A minibinder for the Saf-pilin pilus formation protein

The target is the Saf-pilin pilus formation protein of the Enterobacter cloacae complex.

Target sequence: MKLSKCLVGMMLLTTSASSLAAFDRVTTTSGNITFTAPTYPVTTTITPVANLTSGEQSAVTKLADVAYSSPQPQRIAYRWGPATAKFQPSPSRTGVATIKGNSNNNNQLTAVFSPPFSASLVPDVDGTNWNATNNPVTSLTNSILTPSSAIIVNPDTYTVYIESGVYVP

Starting binder sequence: SVNITPAERKELRVLIQKIAIDNYLSGKKEITEEDLEELKKQVPPELAKALEEVVEEVIKENQ

Backbone model:
């Protein structure tokens, strides 16, 4: 009885199964998996000083208290909001803001942020700036003040805008 | 600590805050020794020590 028939059958089974393109119409599909940095919203609350009286305002008169909070320690950043018809921040958005009265465009208020001893100026990609806290914090307070010289303010309502966020260096 | 009235303390704070605002708007972030020496010229000599204390108070309050 010849053993050669069994060996030939086994060789045919082994040689034909391992190298074949047994898969037809194979396609490859790709997809992107993107990881984004987490964002923590900064809650900003502006509390205007009550009982401000029109007329001459001394230099460095407080106009409002501002509170900023984050649920996690972050480098909190703040600046004036974008310009509107009545609200004109400095080009850097961290300097003097000029505000027209809501009732009368001839009425004007000028305002600054209180000095940011615990924050530093950081540039934005568009050539404007932010004040960003030097360290991660969950809260920050500052003020809106009249500038370093006296101004005259007519009776009106003046609307200010603050933009806040998180500085990620 | 130095004996000054509440009105005098308020006046010193206003002087300090004016300089701090002007420095900030010009890209400086601190009150310099030159600023302190200039302020000392604007106040009676008996208030010069109080001025230094009030500067420290203002800086601490804004940290």
């Amino acid at each position: 009885m010849k053993l050669s028939k069994c060996l030939v059958g086994m060789m045919l089974l082994t040689t034909s199964a391992s190298s074949l393109a047994a898969f037809d119409r194979v396609t490859t599909t790709s997809g992107n998996i993107t990881f984004t940095a987490p964002t923590y919203p900064v809650t900003t609350t502006i509390t205007p000083v009550a009982n401000l009286t029109s007329g001459e305002q001394s230099a460095v008169t407080k106009l409002a208290d501002v509170a900023y909070s984050s649920p996690q320690p972050q480098r909190i950043a703040y600046r004036w909001g974008p310009a509107t018809a009545k609200f004109q921040p400095s080009p850097s958005r961290t300097g003097v803001a000029t505000i027209k009265g809501n009732s009368n465009n001839n009425n004007q208020l000028t305002a600054v942020f209180s000095p940011p001893f615990s924050a530093s100026l950081v540039p934005d990609v568009d050539g404007t700036n932010w004040n960003a806290t030097n360290n991660p914090v969950t809260s920050l307070t500052n003020s809106i003040l009249t500038p370093s010289s006296a101004i005259i303010v007519n009776p009106d309502t003046y609307t200010v805008y603050i933009e806040s966020g998180v500085y990620v260096p | 600590s130095v004996n000054i009235t509440p009105a005098e303390r308020k006046e010193l704070r206003v002087l300090i805050q004016k300089i701090a605002i002007d420095n900030y708007l010009s890209g400086k972030k601190e009150i310099t020794e030159e600023d302190l020496e200039e302020l000392k010229k604007q106040v009676p000599p008996e208030l010069a020590k109080a001025l230094e204390e009030v500067v420290e108070e203002v800086i601490k309050e804004n940290q």

Every structure and every effect described here comes from computational prediction, and none has been confirmed by experiment.

The first step is Ala48→Phe, in the binder's third helix, where the alanine has no steady contact with the target. Versus the starting design, the variant is predicted to bind worse, and Ala48 stays. The altered binder cannot be placed on the target with confidence, so contacts offer no explanation. One possibility is that the bulky ring disturbs the packing of the binder's own helices.

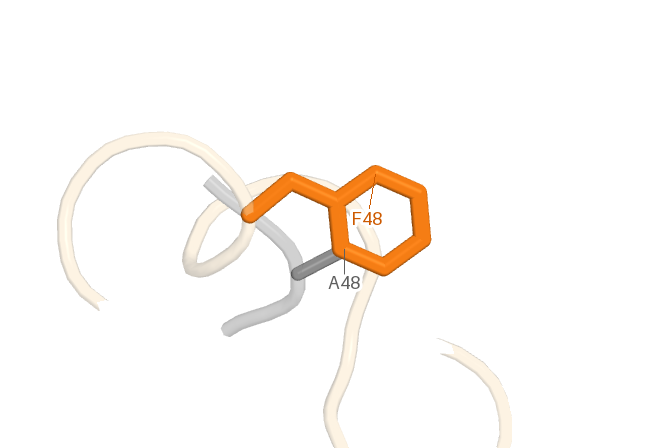
Ala48→Phe on the binder, with the old side chain in gray and the new in orange; target residues, blue in close-ups, are too distant to appear here. Dashes in these pictures mark polar contacts in a single prediction; the description keeps to bonds found in a majority of the models.

Gln17→Tyr alters a residue of the first helix that rests against target Val60. Predicted binding improves, and this design becomes the running best. The tyrosine keeps Val60 and also reaches target Pro115, while binder Glu30 gains contact with target Pro116 and Phe117, and binder Val58 with Phe117. A broad aromatic ring probably covers the nonpolar valine and proline better than a flexible amide does.

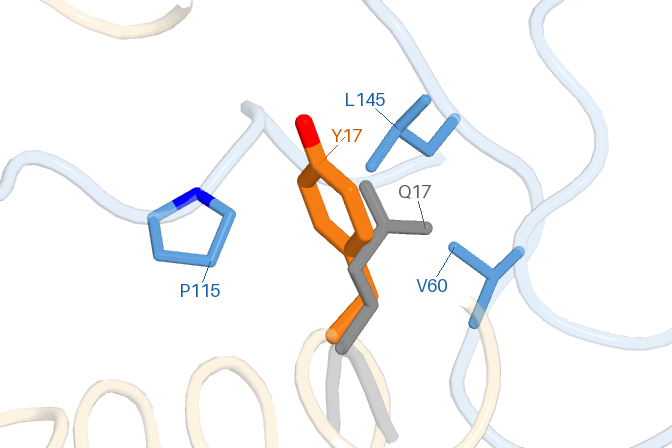
Gln17→Tyr, with target Val60, Pro115 and Leu145.

One turn along the helix, Ala20→Glu replaces a methyl group that lies against target Pro115 and Phe117. The change makes predicted binding far weaker and is dropped. No reliable bound arrangement emerges. The likely difficulty is that a longer, charged side chain finds neither room nor a polar partner between two nonpolar rings.

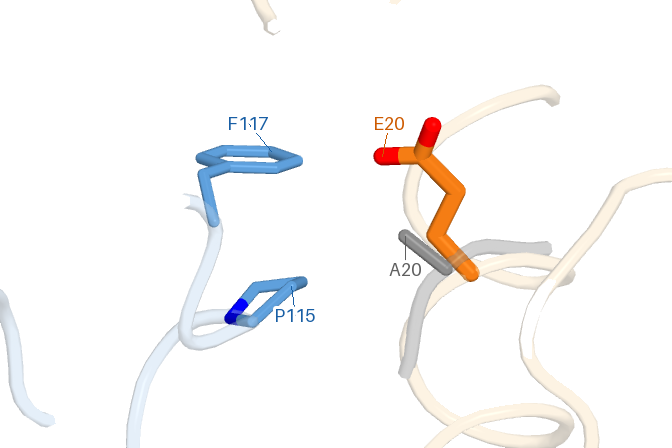
Ala20→Glu, with target Pro115 and Phe117.

Ile16→Ala trims a side chain of the first helix that has no lasting contact with the target. Versus the running best, the variant is predicted to bind better, and Ala16 is carried forward. The alanine also stays clear of the target, but contacts shift elsewhere. Binder Asn62 gains contact with target Pro115 and a backbone-to-backbone hydrogen bond with Phe117, while binder Glu30 and Val58 give up their recently acquired packing. The benefit appears indirect, perhaps a small adjustment in how the binder sits.

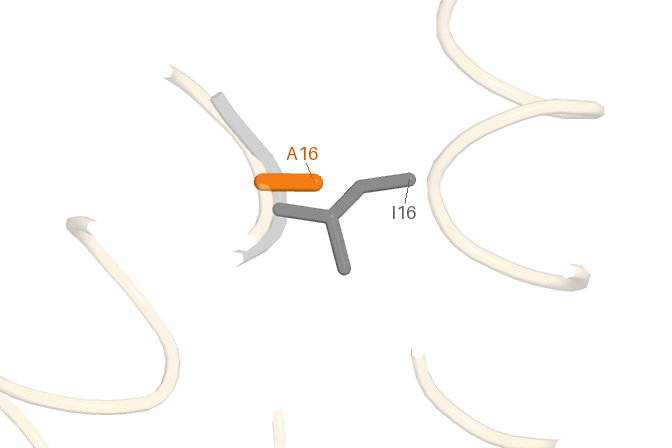
Ile16→Ala, with no target residue near enough to be drawn.

Tyr17→Gln restores the original residue at a position where the ring now touches target Val60, Pro115 and Leu145. Predicted binding worsens sharply, so the tyrosine is retained. With glutamine back, the binder has no convincing placement on the target. This supports the inference that covering this nonpolar patch matters, and shows that Ala16 is no substitute for the ring.

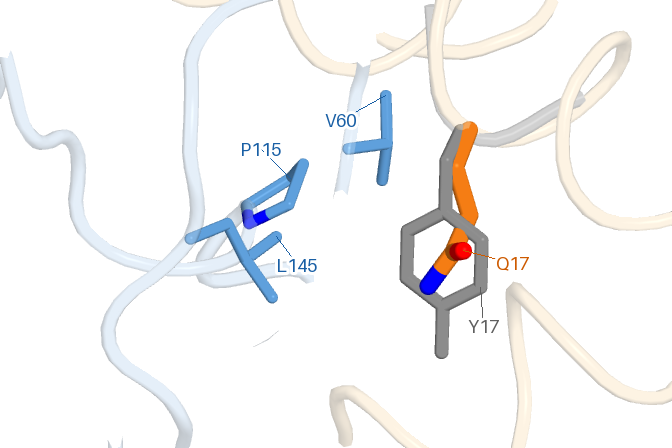
Tyr17→Gln, with target Val60, Pro115 and Leu145.

In the loop after the binder's first helix, Ile31→Val removes one carbon from a side chain that leans on target Phe117. The change makes modelled binding weaker, and Ile31 remains. Valine still reaches Phe117, but the shorter side chain presumably fits the ring less snugly.

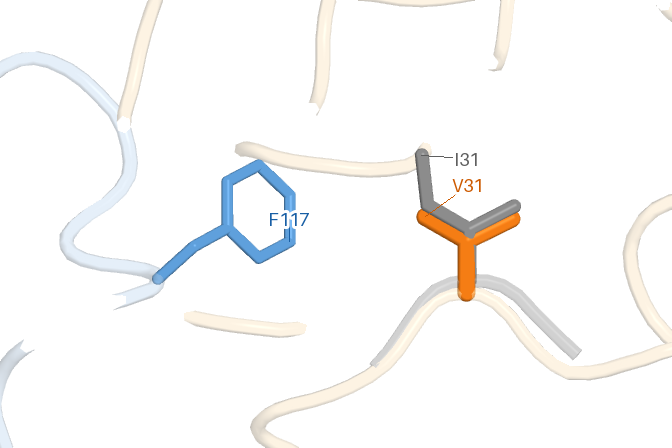
Ile31→Val, with target Phe117.

Asp22→Val exchanges a carboxylate on the first helix, hydrogen bonded to target Ser148, for a branched hydrocarbon. Versus the running best, the variant is predicted to bind far worse and is set aside. Valine only grazes Ser148, and its side chain cannot accept a hydrogen bond. Losing that polar link is the likeliest cause.

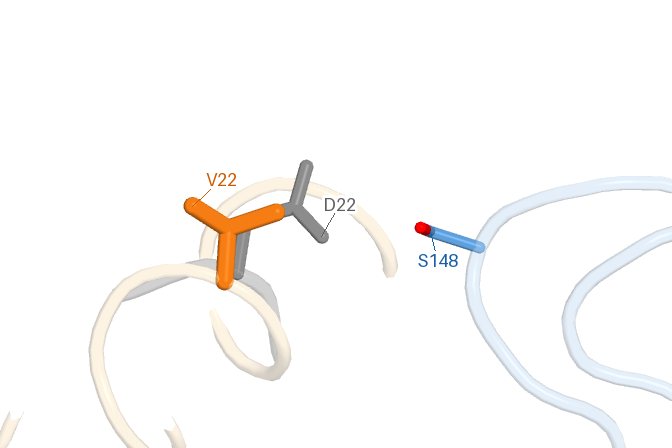
Asp22→Val, with target Ser148.

Ile59→Phe enlarges a residue of the third helix that sits against target Phe117. Computed binding worsens greatly, and the isoleucine is kept. The new ring still touches Phe117, so a lost partner does not explain the result. Two aromatic rings can pair well when space and angle allow, but this position may be shaped for the smaller, branched side chain.

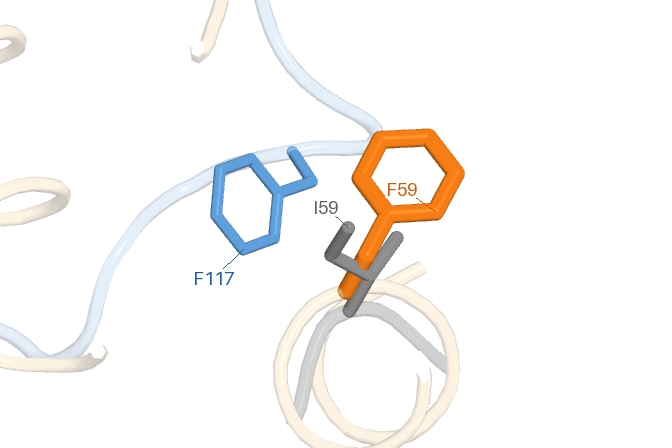
Ile59→Phe, with target Phe117.

Asp22→Gln returns to the binder's hydrogen bond with target Ser148, this time with a longer, neutral, polar side chain. The change makes predicted binding much weaker, and Asp22 stays. Like valine, glutamine hardly meets the serine, although its amide is capable of hydrogen bonding. Together the two variants suggest that polarity alone is insufficient, and that the site favors the short reach of aspartate, its charge, or both.

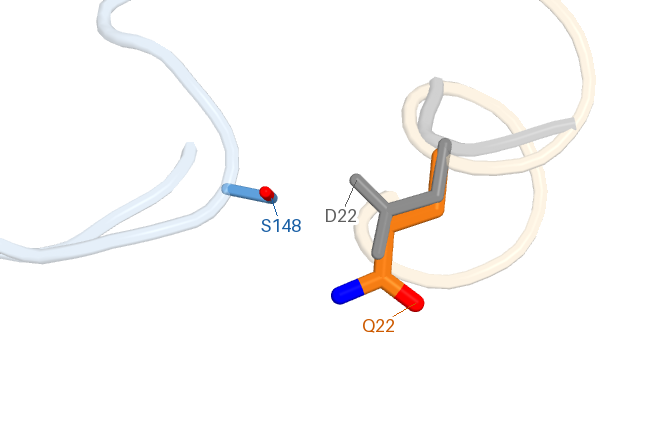
Asp22→Gln, with target Ser148.

Lys18→Arg preserves the positive charge of a residue on the first helix that lies against target Ser148. Versus the running best, the variant is expected to bind worse, so the lysine is retained. Arginine keeps the contact, adds another with target Ala59 and forms a hydrogen bond to the backbone of Ser148. These additions do not account for the decline, though the cost of ordering the larger group and stripping away its water may outweigh them.

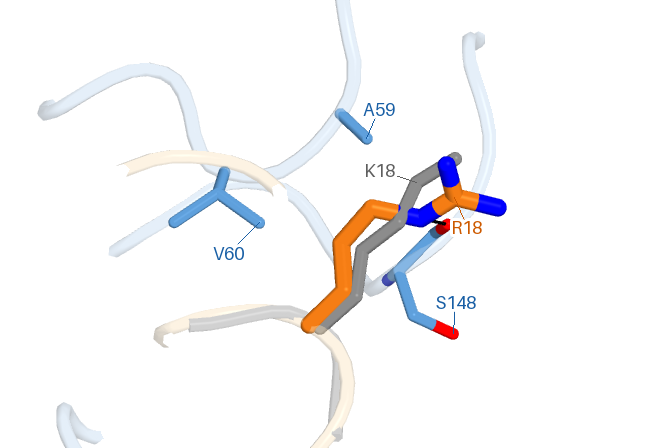
Lys18→Arg, with target Ala59, Val60 and Ser148.

Val58→Leu lengthens a side chain of the third helix that only brushes target Phe117. Predicted binding worsens by a wide margin, and the change is discarded. The bound arrangement becomes uncertain, leaving no new contacts to interpret. Leucine is larger and branches farther from the backbone, so it could crowd the neighboring binder residues that hold Phe117.

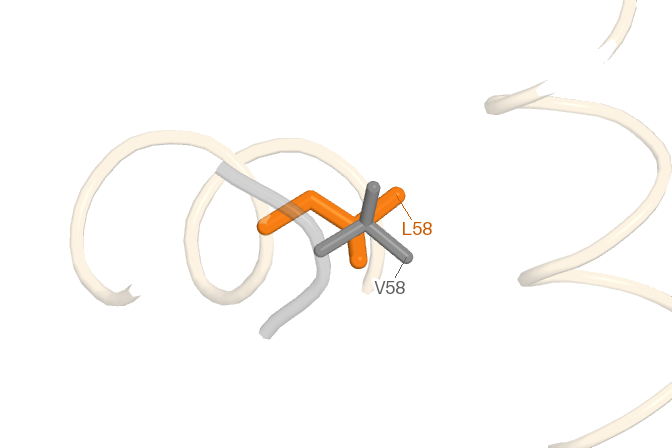
Val58→Leu, with no target residue close enough to be shown.

The next step combines two changes, Lys29→Phe + Glu46→Arg. Binder Lys29, in the loop, makes only glancing contact with target Phe117, Ala119 and Ser120, and Glu46, in the third helix, has no steady partner on the target. The pair makes predicted binding stronger, and both changes enter the running best. Phe29 settles against target Pro116, Ala119, Ser120 and Leu121, and binder Tyr24 gains contact with target Phe113 and Pro115. Arg46 stays off the interface. A ring spread over this largely nonpolar surface is a plausible source of the gain, but this step cannot separate the two changes.

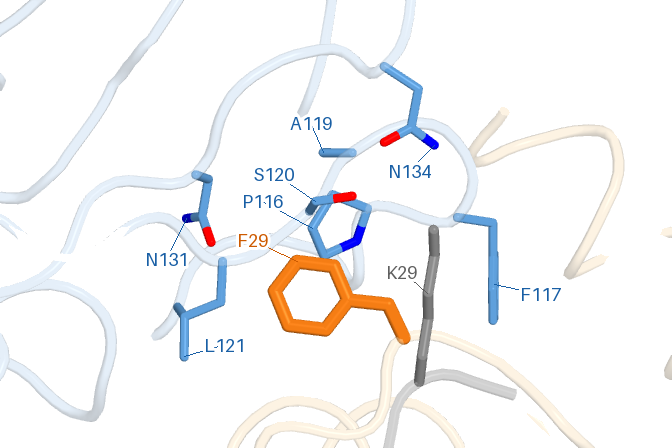
Lys29→Phe, with target residues including Pro116, Phe117, Ala119, Ser120 and Leu121.

Val2→Ser places a small polar residue near the binder's amino terminus, where the valine has no regular contact with the target. Versus the running best, the variant is predicted to bind about equally well, and it is not adopted. Serine likewise finds no partner, which fits a position with little part in recognition.

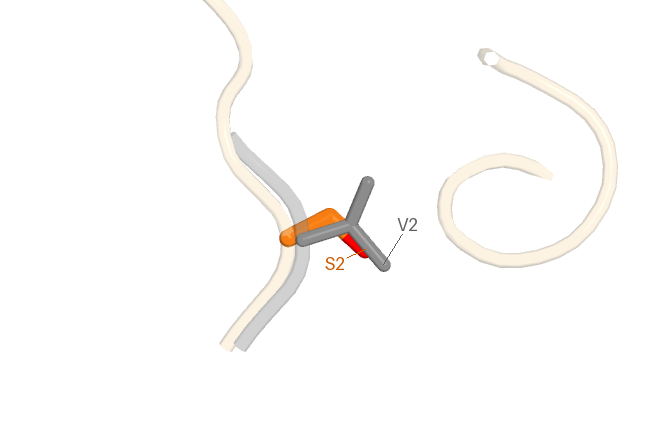
Val2→Ser, with no target residue within drawing distance.

Val2→Ser + Glu11→Arg repeats that change and adds a charge reversal in the first helix. Neither original residue touches the target consistently. Predicted binding holds roughly level, and the running best keeps Val2 and Glu11. Neither replacement engages the target, and although binder Lys18 picks up a contact with target Ala59, it brings no evident advantage.

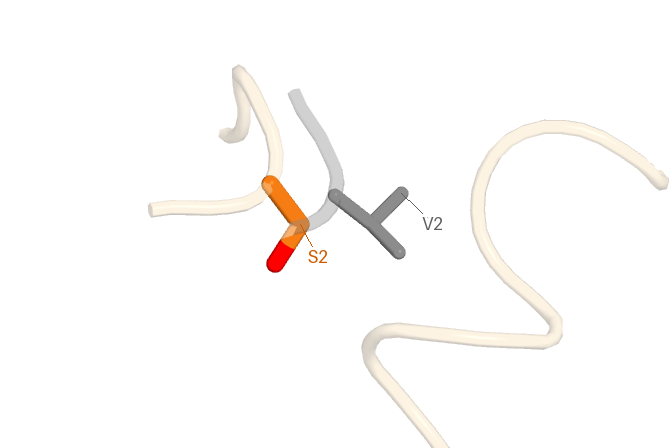
Val2→Ser from the paired change, with no target residue near enough to be drawn.

Ser26→Ala removes a hydroxyl group late in the first helix, at a position without steady target contact. The change makes modelled binding stronger and is carried forward. Alanine makes no lasting contact either, and binder Asn62 even loses its contact with target Pro115, so the interface does not explain the gain. Alanine favors helices more than serine does and may steady the segment that presents binder Tyr24 and Leu25.

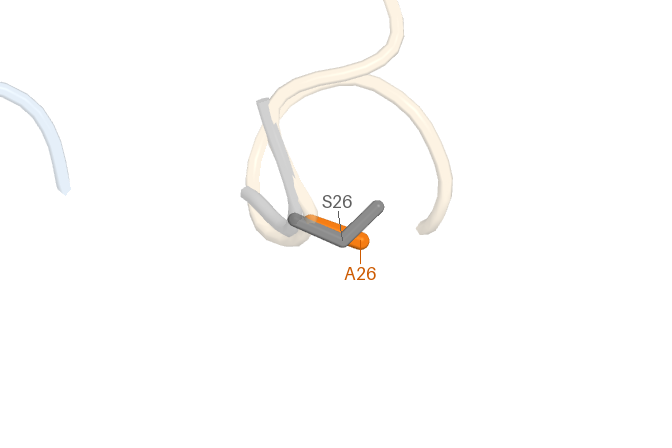
Ser26→Ala, with no target residue close enough to appear.

Asn62→His lies at the end of the third helix, where the asparagine rests on target Phe117 and the backbones of the two residues share a hydrogen bond. Versus the running best, the variant is predicted to bind worse, and Asn62 stays. Histidine preserves both interactions, but the neighboring binder residue Gln63 loses its hydrogen bond to target Ser118. The bulkier side chain may nudge the end of the binder out of position.

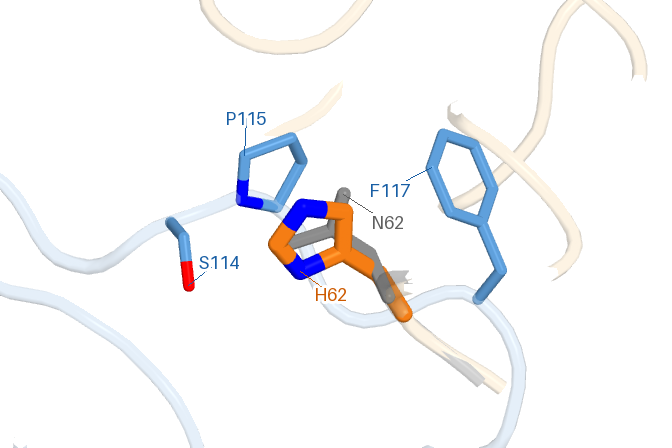
Asn62→His, with target Ser114, Pro115 and Phe117.

Asn62→Tyr puts a larger ring in place of the same asparagine, with its packing and backbone bond to target Phe117. Computed binding worsens severely, and the change is rejected. Tyrosine maintains those interactions and extends to target Ser114 and Pro115. Meanwhile binder Tyr17 loses target Pro115 and Leu145, and binder Ala20 loses Phe117. The ring seems to win its contacts at the expense of the first helix, and both replacements at position 62 point to a preference for a compact residue.

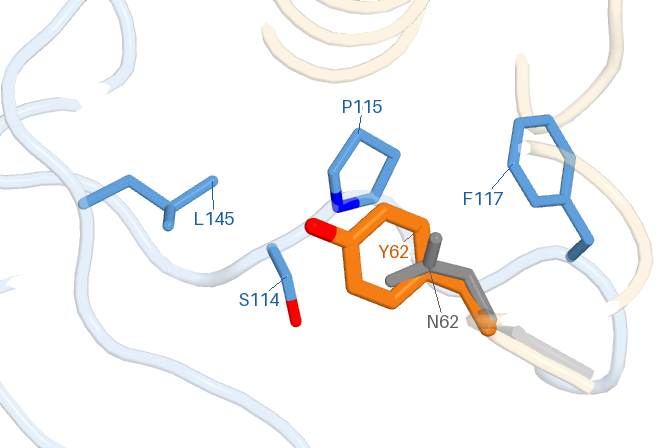
Asn62→Tyr, with target Ser114, Pro115, Phe117 and Leu145.

Phe29→Ser removes the ring in the binder's loop that covers target Pro116, Ala119, Ser120 and Leu121. The change makes predicted binding weaker, so Phe29 is kept. Serine forms a hydrogen bond to the backbone of Pro116, but the broad packing disappears, as does the bond between binder Gln63 and target Ser118. Because Arg46 is present in both designs, this comparison isolates position 29 and suggests that covering the patch is worth more than the new polar link.

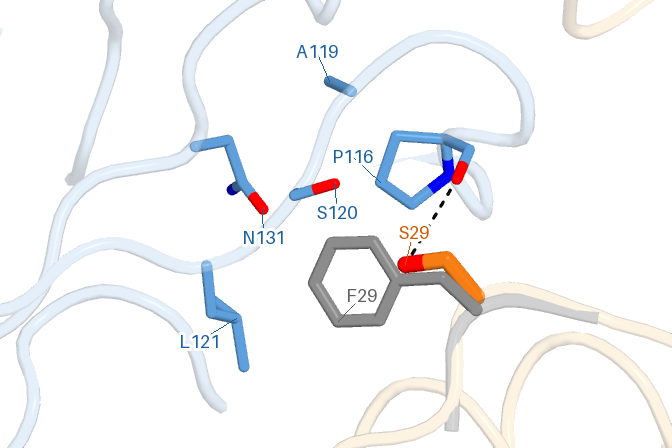
Phe29→Ser, with target Pro116, Ala119, Ser120, Leu121 and Asn131.

Glu30→Pro changes the adjacent loop residue, which only skims target Phe117. Versus the running best, the variant is predicted to bind worse, and Glu30 remains. Proline lies against target Pro115, Pro116 and Phe117. Binder Phe29 and Val58 also gain contact with Phe117, and binder Asn62 forms a hydrogen bond to target Ser114. However, Phe29 leaves target Pro116 and Ala119, and binder Ala20 leaves Phe117. Proline restricts the backbone and probably reshapes the loop, trading well-fitted contacts for less useful ones.

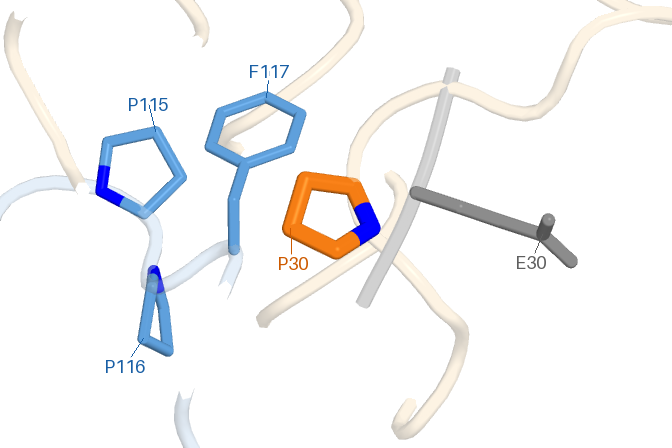
Glu30→Pro, with target Pro115, Pro116 and Phe117.

The best design overall carries Ile16→Ala + Gln17→Tyr + Ser26→Ala + Lys29→Phe + Glu46→Arg. It is predicted to bind far better than the starting design, and its interface is modelled with confidence.

Final binder sequence: SVNITPAERKELRVLAYKIAIDNYLAGKFEITEEDLEELKKQVPPRLAKALEEVVEEVIKENQ

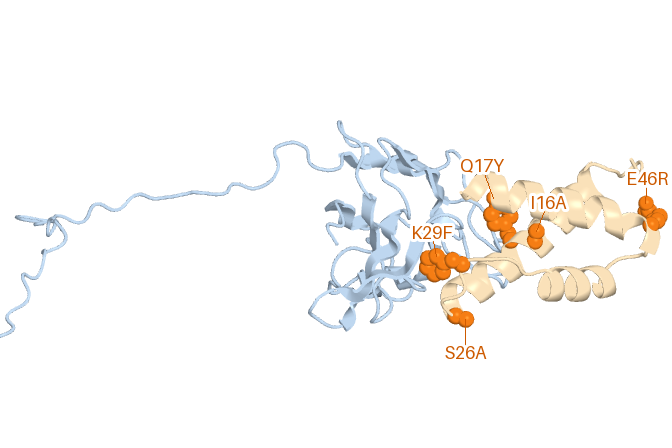
The final complex, with the target in pale blue, the binder in pale orange and the side chains that differ from the start as orange spheres.

The predictions favor a binder that fits closely around the target's Pro115, Pro116 and Phe117 and covers the nonpolar surface on either side. Aromatic rings suit two binder positions: tyrosine at 17, over target Val60, Pro115 and Leu145, and phenylalanine at 29, over target Pro116 and the stretch from Ala119 to Leu121. Around target Phe117, shape appears to matter more than bulk. The favored binder residues there are a small alanine at 20, isoleucines at 31 and 59, valine nearby at 58, and a compact asparagine at 62, whose backbone bonds to that of the target.

At target Ser148, the predictions prefer a hydrogen-bonding aspartate at binder position 22 and lysine over arginine at 18. Binder Ile21 and Leu25 add nonpolar packing around target Val112, binder Tyr24 bonds to target Asn131 and the backbone of Thr94, and binder Gln63 bonds to target Ser118, although no alternatives to these four are tested. Away from the contact surface, alanine is favored at binder positions 16 and 26, apparently for indirect reasons.

The changes to avoid, by the same predictions, are a long charged residue at binder position 20, loss of the aspartate at 22 or of the rings at 17 and 29, proline at 30, a shorter side chain at 31, and added bulk at 48, 58, 59 or 62. Extra contacts alone are a poor guide to predicted binding, particularly when they displace the packing already formed by binder Tyr17, Ala20 or Phe29.